Substitutions in a nanobody against a Chryseobacterium DUF4907 protein

The target was a DUF4907 domain-containing protein from the Chryseobacterium group.

Target sequence: MMMTRPFWKLLLVLGLISISCQKKSTELDIKITKQKTGYGYLIIKNKKTFINQPYIPAIAGDQAFKDSLQARRTADLVIRKIRNASFPRISINELDSMKIEYEIQKLQ

Starting nanobody, numbered sequentially along the chain: EVQLVESGGGLVQPGGSLTLSCAASGSIDNIIIMAWYRQAPGKKRELVAGIVNEDNINYMDSVKGRFTISRDNAKNSVYLQMNSLRAEDTAVYYCTAAVFNFEKERMIEYWGQGTLVTVSS

Co-folded model of the target and the binder:
């Protein structure tokens, strides 16, 4: 009679629980979107759209990103802010540091 | 629209503890981050702690090890357990939430009215 049979079943249960708990709820993915005049991005969480950003943030008017790389660089910063539990606001200075191309228009 | 209601503030002696609570209601489907800010008299408002989930938490340095933030997604609530309170922790504490608004296609930041915490000997 082996004293290890109860422990073996307990070890298997613990192993299965550990394996099943590895899915992180903060896994965030980027999907680049095509706009009429350029590009935007989605941020996807758990297969659902979490953020839909069709235009360059902080810029007046509905200006899409000129290319997919600029959209992706901006989305990457947004994800980094979210993962650091920081509000994912993008500033003009951050756009400039990422070399995001945009036009400023002040018209009535 | 999102409404944030804080509770749990009050007067406490140094070394004491308080738990702040905040419940979010309204159009709450995509709350990205919940956080606590504070503002002491004559000082700028500062982030105390922010939370996305148990794996993504941010504390200001002076509260690390004393304060614990937690979030109940089922209740759309955030909590701040404050231990080992000091006079420097005296401030109005604000519950905040960052929400992506799909209709407006932008991030919106919501703020509660604040709850006063006074640490006084």
């Amino acid at each position: 009679m082996m004293m290890t049979r109860p422990f073996w079943k307990l070890l298997l249960v613990l192993g299965l629980i550990s394996i099943s708990c590895q899915k992180k709820s903060t896994e965030l993915d980027i999907k680049i979107t095509k706009q009429k005049t350029g590009y935007g991005y989605l941020i996807i969480k758990n297969k659902k759209t979490f953020i839909n950003q069709p235009y360059i943030p902080a810029i007046a008017g509905d200006q899409a990103f000129k290319d997919s790389l600029q959209a992706r660089r901006t989305a990457d910063l947004v994800i980094r802010k979210i993962r650091n539990a920081s509000f994912p606001r993008i500033s003009i200075n951050e756009l400039d540091s990422m070399k995001i191309e945009y036009e400023i228009q002040k018209l009535q | 629209e999102v409404q944030l209601v804080e509770s749990g503030g009050g007067l406490v002696q140094p070394g004491g503890s308080l738990t702040l609570s905040c419940a979010a209601s309204g159009s709450i489907d995509n709350i990205i981050i919940m956080a606590w800010y504070r503002q002491a008299p004559g000082k700028k408002r500062e982030l105390v702690a922010g939370i996305v989930n148990e794996d993504n938490i941010n504390y200001m340095d002076s509260v690390k090890g004393r304060f614990t933030i937690s979030r109940d997604n089922a209740k759309n609530s955030v909590y701040l357990q404050m231990n080992s309170l000091r006079a420097e922790d005296t401030a109005v504490y604000y519950c905040t939430a960052a929400v992506f608004n799909f209709e407006k296609e932008r991030m919106i930041e919501y703020w509660g009215q604040g709850t006063l915490v006074t640490v006084s000997s």

All structures and binding outcomes here were predicted by computation, and none was measured.

1. The first round tried N58L in the binder's CDR2, where Asn58 rested against target Ala85. The model said that the substitution greatly weakened the interface, and it was dropped. The variant could not be placed reliably on the target, so its contacts were unknown. A wholly nonpolar side chain may have been a poor replacement for an amide able to hydrogen-bond.

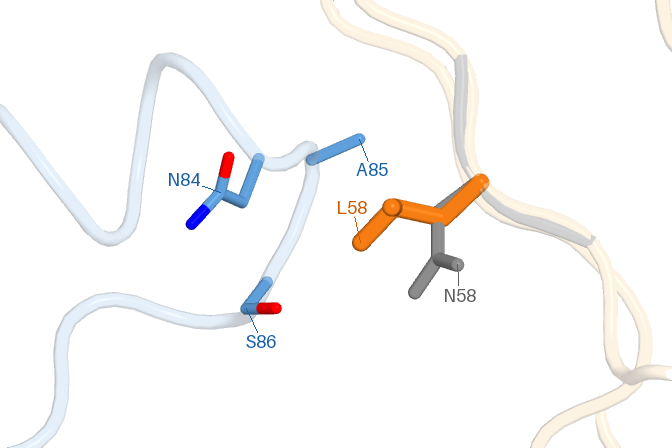
N58L laid onto the earlier design's pose, with the old side chain gray, the new one orange, and target Asn84, Ala85 and Ser86 blue. In every panel, a dashed line is a polar contact in that particular model; the text follows the consensus of the predictions, so the two can differ.

2. A98V enlarged a CDR3 alanine that touched target Phe87. The predicted interface was about as good as the starting one, and Ala98 stayed. Valine still met Phe87, and binder Met107 joined it, while binder Ile33, Ala35 and Thr96 lost touch with that ring. The extra bulk seemed to redistribute the packing without improving it.

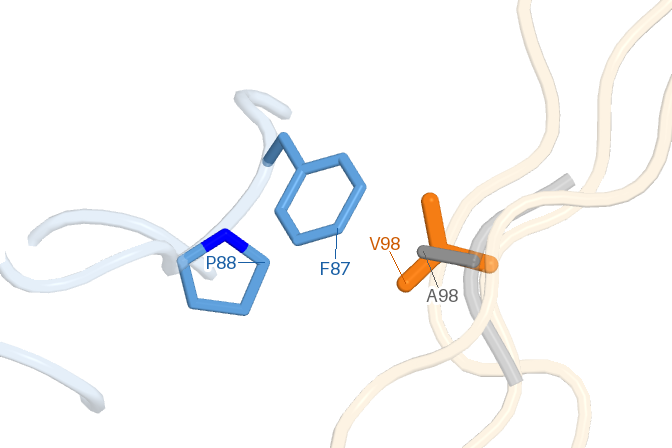
A98V beside target Phe87 and Pro88.

3. I32M/I33M/G50F/N56L altered two loops. In CDR1, Ile32 lay against target Phe50, Ile51 and Ile82, and Ile33 against target Ala85, Ser86 and Phe87. In CDR2, Gly50 grazed target Ala85, and Asn56 hydrogen-bonded to target Thr26 and the Arg83 backbone. The binder bearing these substitutions was predicted to stick far worse than the starting design and was discarded. No dependable pose emerged. Crowding or lost hydrogen bonds were possible causes, but no single substitution could be blamed.

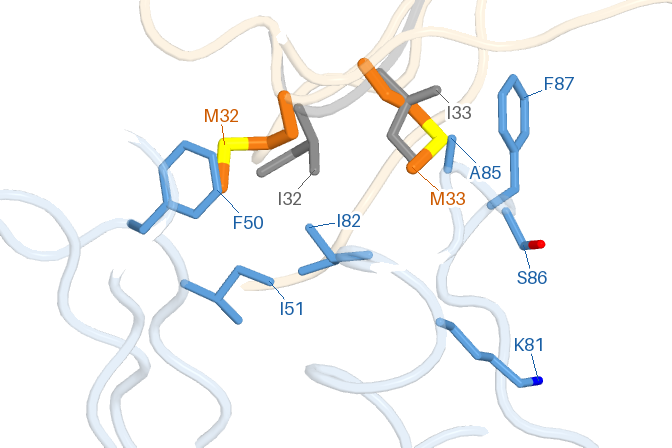
I32M/I33M laid onto the earlier design's pose, near target Phe50, Ile51, Ile82, Ala85 and Phe87.

4. N56A removed the binder amide that bonded to target Thr26 and the Arg83 backbone. This variant was expected to bind about as tightly as the starting design and was not kept. Alanine only brushed target Ile82, Arg83 and Ala85. The lost bonds apparently contributed little, as often happens when water can take their place.

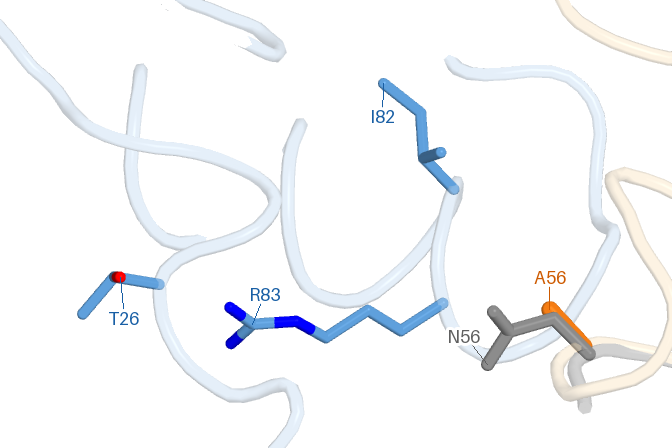
N56A with target Thr26, Ile82 and Arg83.

5. N53D/F100W changed Asn53 in CDR2, which hydrogen-bonded to target Ser25, and Phe100 in CDR3, which leaned on target Ile51 and Asn52. In the model the pair greatly strengthened the interface, and this became the best design so far. Asp53 hydrogen-bonded to target Thr26 and formed a salt bridge with target Lys45. Trp100 kept the old ring's partners and reached target Gln53, while binder Asp55 replaced Asn56 in bonding to target Thr26. Charge pairing and a broader ring could both have helped, but neither was tested alone.

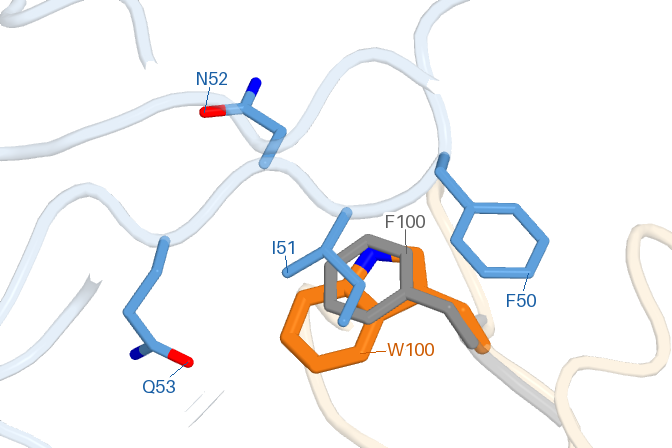
F100W with target Phe50, Ile51, Asn52 and Gln53.

6. I32N put an amide in CDR1 where isoleucine touched target Phe50, Ile51 and Pro88. The computed interface was far worse than that of the best design so far, so Ile32 remained. There was no trustworthy pose to inspect. Most likely, a polar group could not repay the cost of shedding water against this hydrophobic patch.

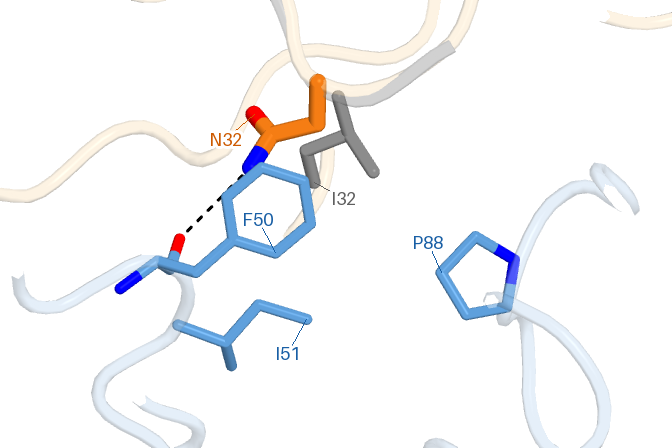
I32N near target Phe50, Ile51 and Pro88.

7. E54D/F102R shortened Glu54 in CDR2, which formed a salt bridge with target Lys23, and replaced Phe102 in CDR3, which lay on target Thr49 and Asn52. The resulting binder was predicted to hold less well than the best design so far and was set aside. Neither new residue kept a stable contact with the target. Aspartate may have been too short to reach the lysine, and arginine a poor stand-in for the ring.

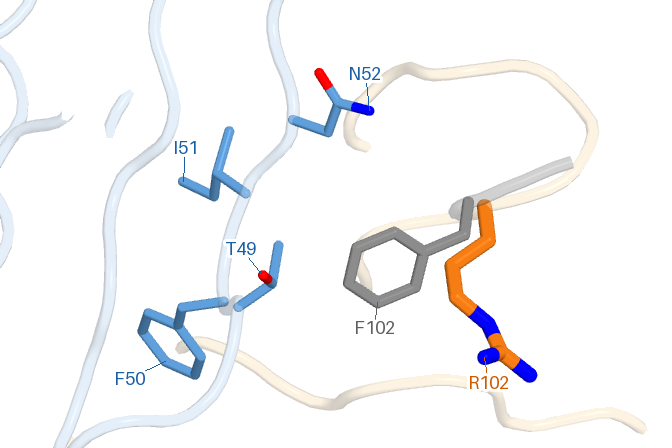
F102R with target Thr49, Phe50, Ile51 and Asn52.

8. E105Y replaced a CDR3 glutamate that touched target Pro54. The variant was computed to bind more tightly than the best design so far and was carried forward. Tyr105 spread across target Asn52, Pro54 and Tyr55, and its backbone hydrogen-bonded to target Gln53. Binder Trp100 also gained a hydrogen bond to target Asn52. A ring probably covered this proline and tyrosine surface better than a flexible acid did.

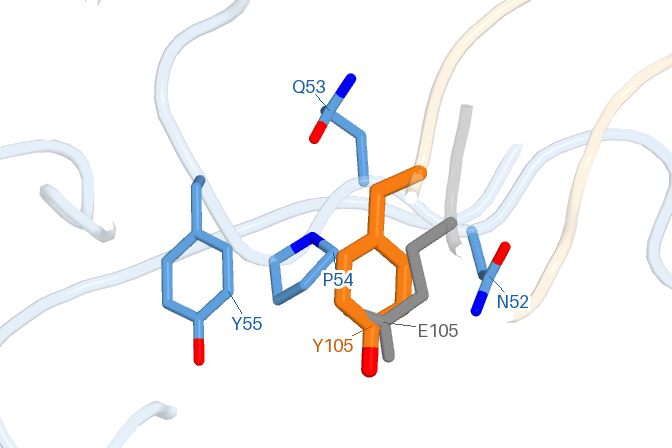
E105Y with target Asn52, Gln53, Pro54 and Tyr55.

9. Y105H/E109I exchanged that tyrosine along with Glu109 in CDR3, which touched target Phe87 and formed a salt bridge with target Arg89. The modelled interface stayed about as strong, and the pair was not adopted. His105 retained contact with target Gln53, Pro54 and Tyr55 and hydrogen-bonded to target Asn52, while Ile109 rested on target Phe87 and Arg89. A smaller ring seemed adequate and the salt bridge dispensable, though opposing effects could have cancelled.

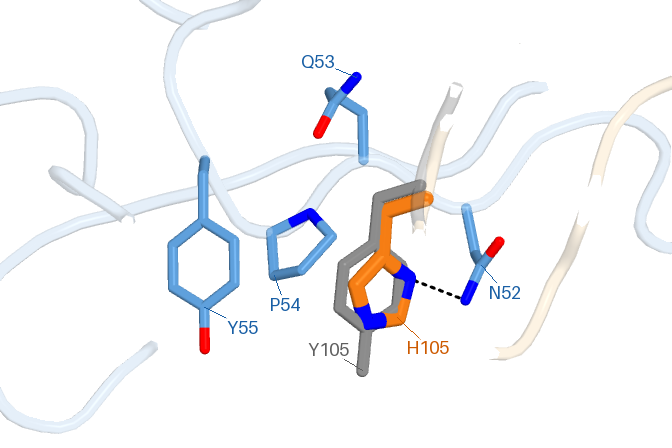
Y105H with target Asn52, Gln53, Pro54 and Tyr55.

10. N56A was tried again, now with binder Asn56 bonding to target Thr26 and touching target Arg83. The predicted interface roughly equalled that of the best design so far, which was retained. Alanine kept the Arg83 contact, but neither it nor binder Asp55 bonded to Thr26. Again the amide appeared to matter little.

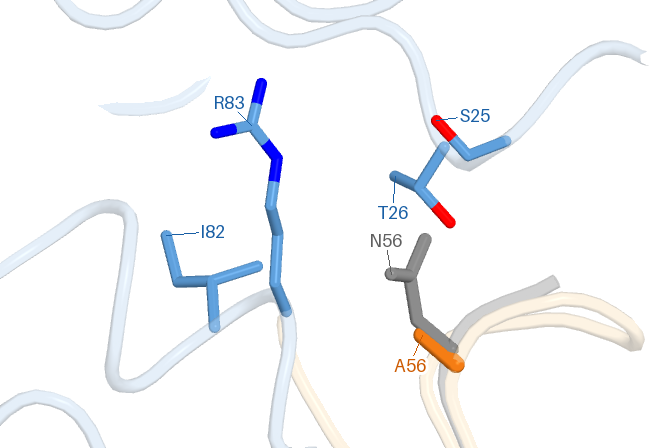
N56A with target Ser25, Thr26, Ile82 and Arg83.

11. W100K replaced the binder tryptophan that covered target Ile51, Asn52 and Gln53 and hydrogen-bonded to Asn52. With lysine, the binder was expected to stick far worse than the best design so far, and Trp100 stayed. Lys100 only skimmed target Ile51 and Asn52. Binder Phe102 and Tyr105 both lost their packing against Asn52, suggesting that a ring at position 100 also supported its neighbours.

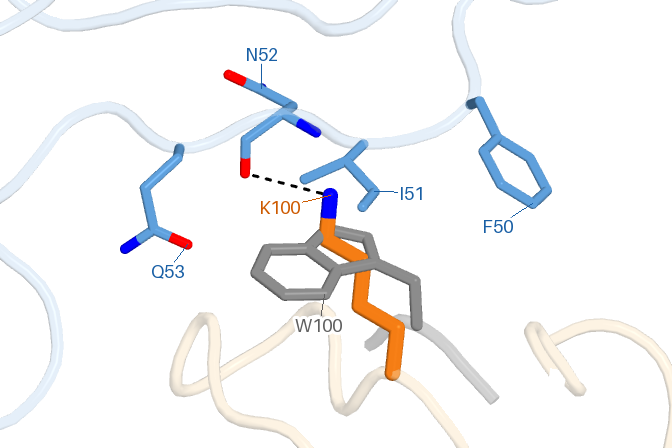
W100K with target Phe50, Ile51, Asn52 and Gln53.

12. N56S/A98V/M107F/E109Q changed binder Asn56, beside target Thr26 and Arg83, together with CDR3 residues surrounding target Phe87. Of these, Met107 also touched target Pro88 and Arg89, and Glu109 paired with that arginine. The variant was predicted to bind more tightly than the best design so far and took its place. Phe107 reached target Ile51 and Val78 as well as Phe87 and Pro88. Val98 and Gln109 stayed against Phe87, the salt bridge disappeared, and Ser56 bonded to target Thr26 and the Arg83 backbone. Fuller hydrophobic packing by Phe107 was a plausible reason, though no variant isolated it.

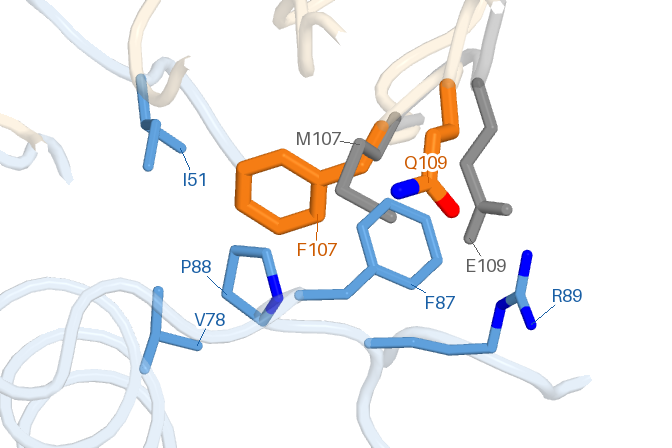
M107F/E109Q with target Ile51, Val78, Phe87, Pro88 and Arg89.

13. N58S shortened binder Asn58, which by now touched target Asn84 and hydrogen-bonded to its backbone. The model indicated an essentially intact interface, and Asn58 was retained. Serine made the same hydrogen bond, so a small polar side chain seemed sufficient here.

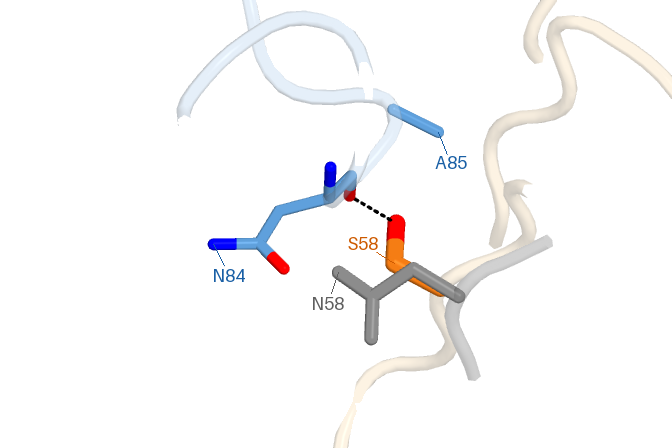
N58S beside target Asn84 and Ala85.

14. R106K changed a CDR3 arginine that had no lasting contact with the target. The computed interface was on a par with that of the best design so far, and the substitution was left out. Lysine did not engage the target either, which probably explained the result. A salt bridge appeared between binder Asp55 and target Lys24 without evident benefit.

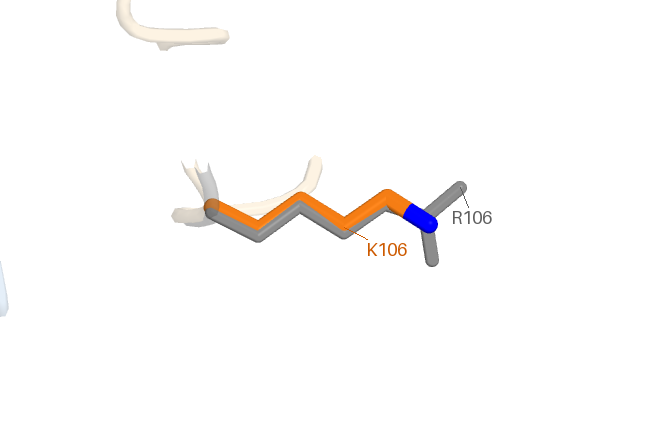
R106K, with no target residue near enough to be drawn.

15. W100F/Y105H/I108V/Q109E reworked CDR3. Trp100 and Tyr105 together covered target Ile51 through Tyr55, Ile108 had no consistent partner, and Gln109 touched target Phe87. This binder was predicted to stick about as well as the best design so far and was not pursued. The smaller rings covered much the same stretch, Val108 grazed Phe87, and Glu109 lay against it. Phenylalanine's adequacy here hinted that Asp53 had mattered in round 5, although the accompanying substitutions left that uncertain.

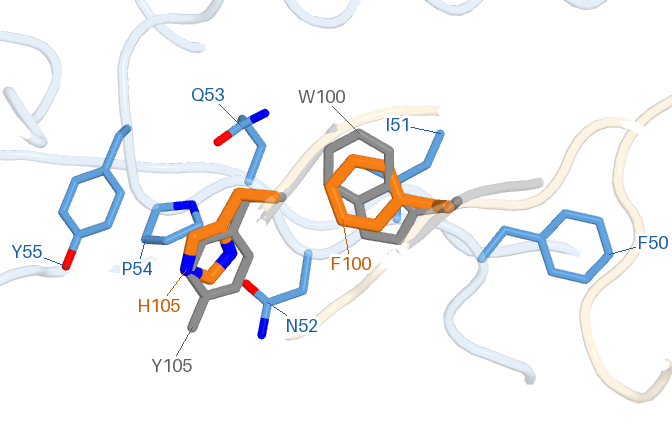
W100F/Y105H along target Phe50 through Tyr55.

16. I51Y enlarged the binder's own Ile51, a CDR2 residue in only glancing contact with target Ala85. Predicted binding was about as tight as for the best design so far, and isoleucine stayed. Tyrosine likewise scarcely met Ala85, and binder Ser56 lost its bond to the target Arg83 backbone. The larger side chain apparently found no new surface to cover.

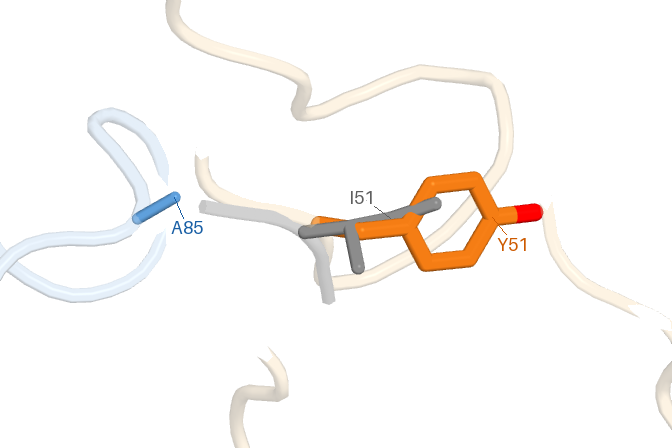
Binder I51Y near target Ala85.

17. W100M/F102V removed the rings of binder Trp100, on target Ile51, Asn52 and Gln53, and binder Phe102, on target Thr49, Phe50 and Asn52. The model said that the pair weakened the interface, and it was rejected. Met100 made only marginal contact, Val102 made none that persisted, and binder Ile32 lost target Ile51 and Ile82. Hydrophobicity alone seemed insufficient without the breadth of the rings, though the two effects were not separated.

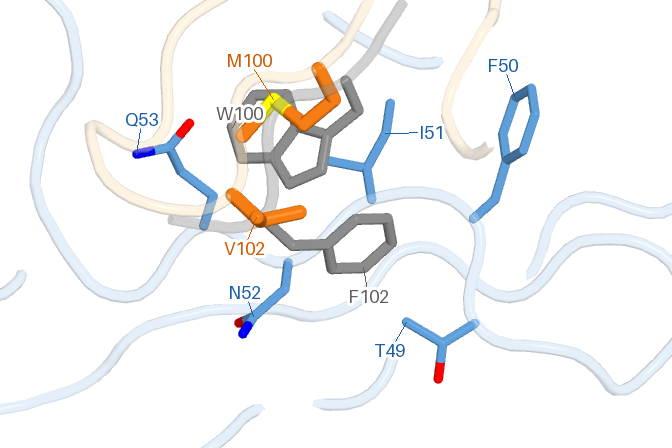
W100M/F102V along target Thr49 through Gln53.

The best design overall came from round 12. It carried N53D/N56S/A98V/F100W/E105Y/M107F/E109Q, had a confidently modelled interface, and was predicted to bind far better than the starting nanobody.

Final sequence: EVQLVESGGGLVQPGGSLTLSCAASGSIDNIIIMAWYRQAPGKKRELVAGIVDEDSINYMDSVKGRFTISRDNAKNSVYLQMNSLRAEDTAVYYCTAVVWNFEKYRFIQYWGQGTLVTVSS

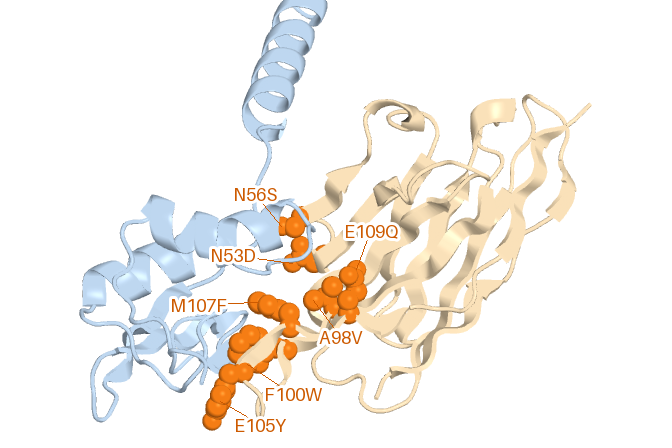
The whole final complex, with the target pale blue, the binder pale orange, and side chains that differ from the start as orange spheres.

For this target, the predictions favored aromatic side chains at binder positions 100, 102 and 105, laid along target Thr49 through Tyr55. Phenylalanine at 100 and histidine at 105 were tolerated in combination, so having a ring seemed to matter more than which ring it was. They also favored hydrophobic cover for target Phe50, Ile51, Val78, Ile82, Phe87 and Pro88, supplied by binder Ile32 and Phe107. In CDR2, the preferred designs had Asp53 near target Lys45 and Thr26, and a small polar residue at 58 for the target Asn84 backbone. Asp53 and Phe107 were supported only as parts of combined substitutions.

Binder positions 51, 56, 98, 106, 108 and 109 accepted at least modest changes, and a salt bridge to target Arg89 appeared optional. The predictions argued against asparagine at 32, leucine at 58 and lysine at 100, and against combinations that removed the ring at 102 or rebuilt positions 32, 33, 50 and 56 together.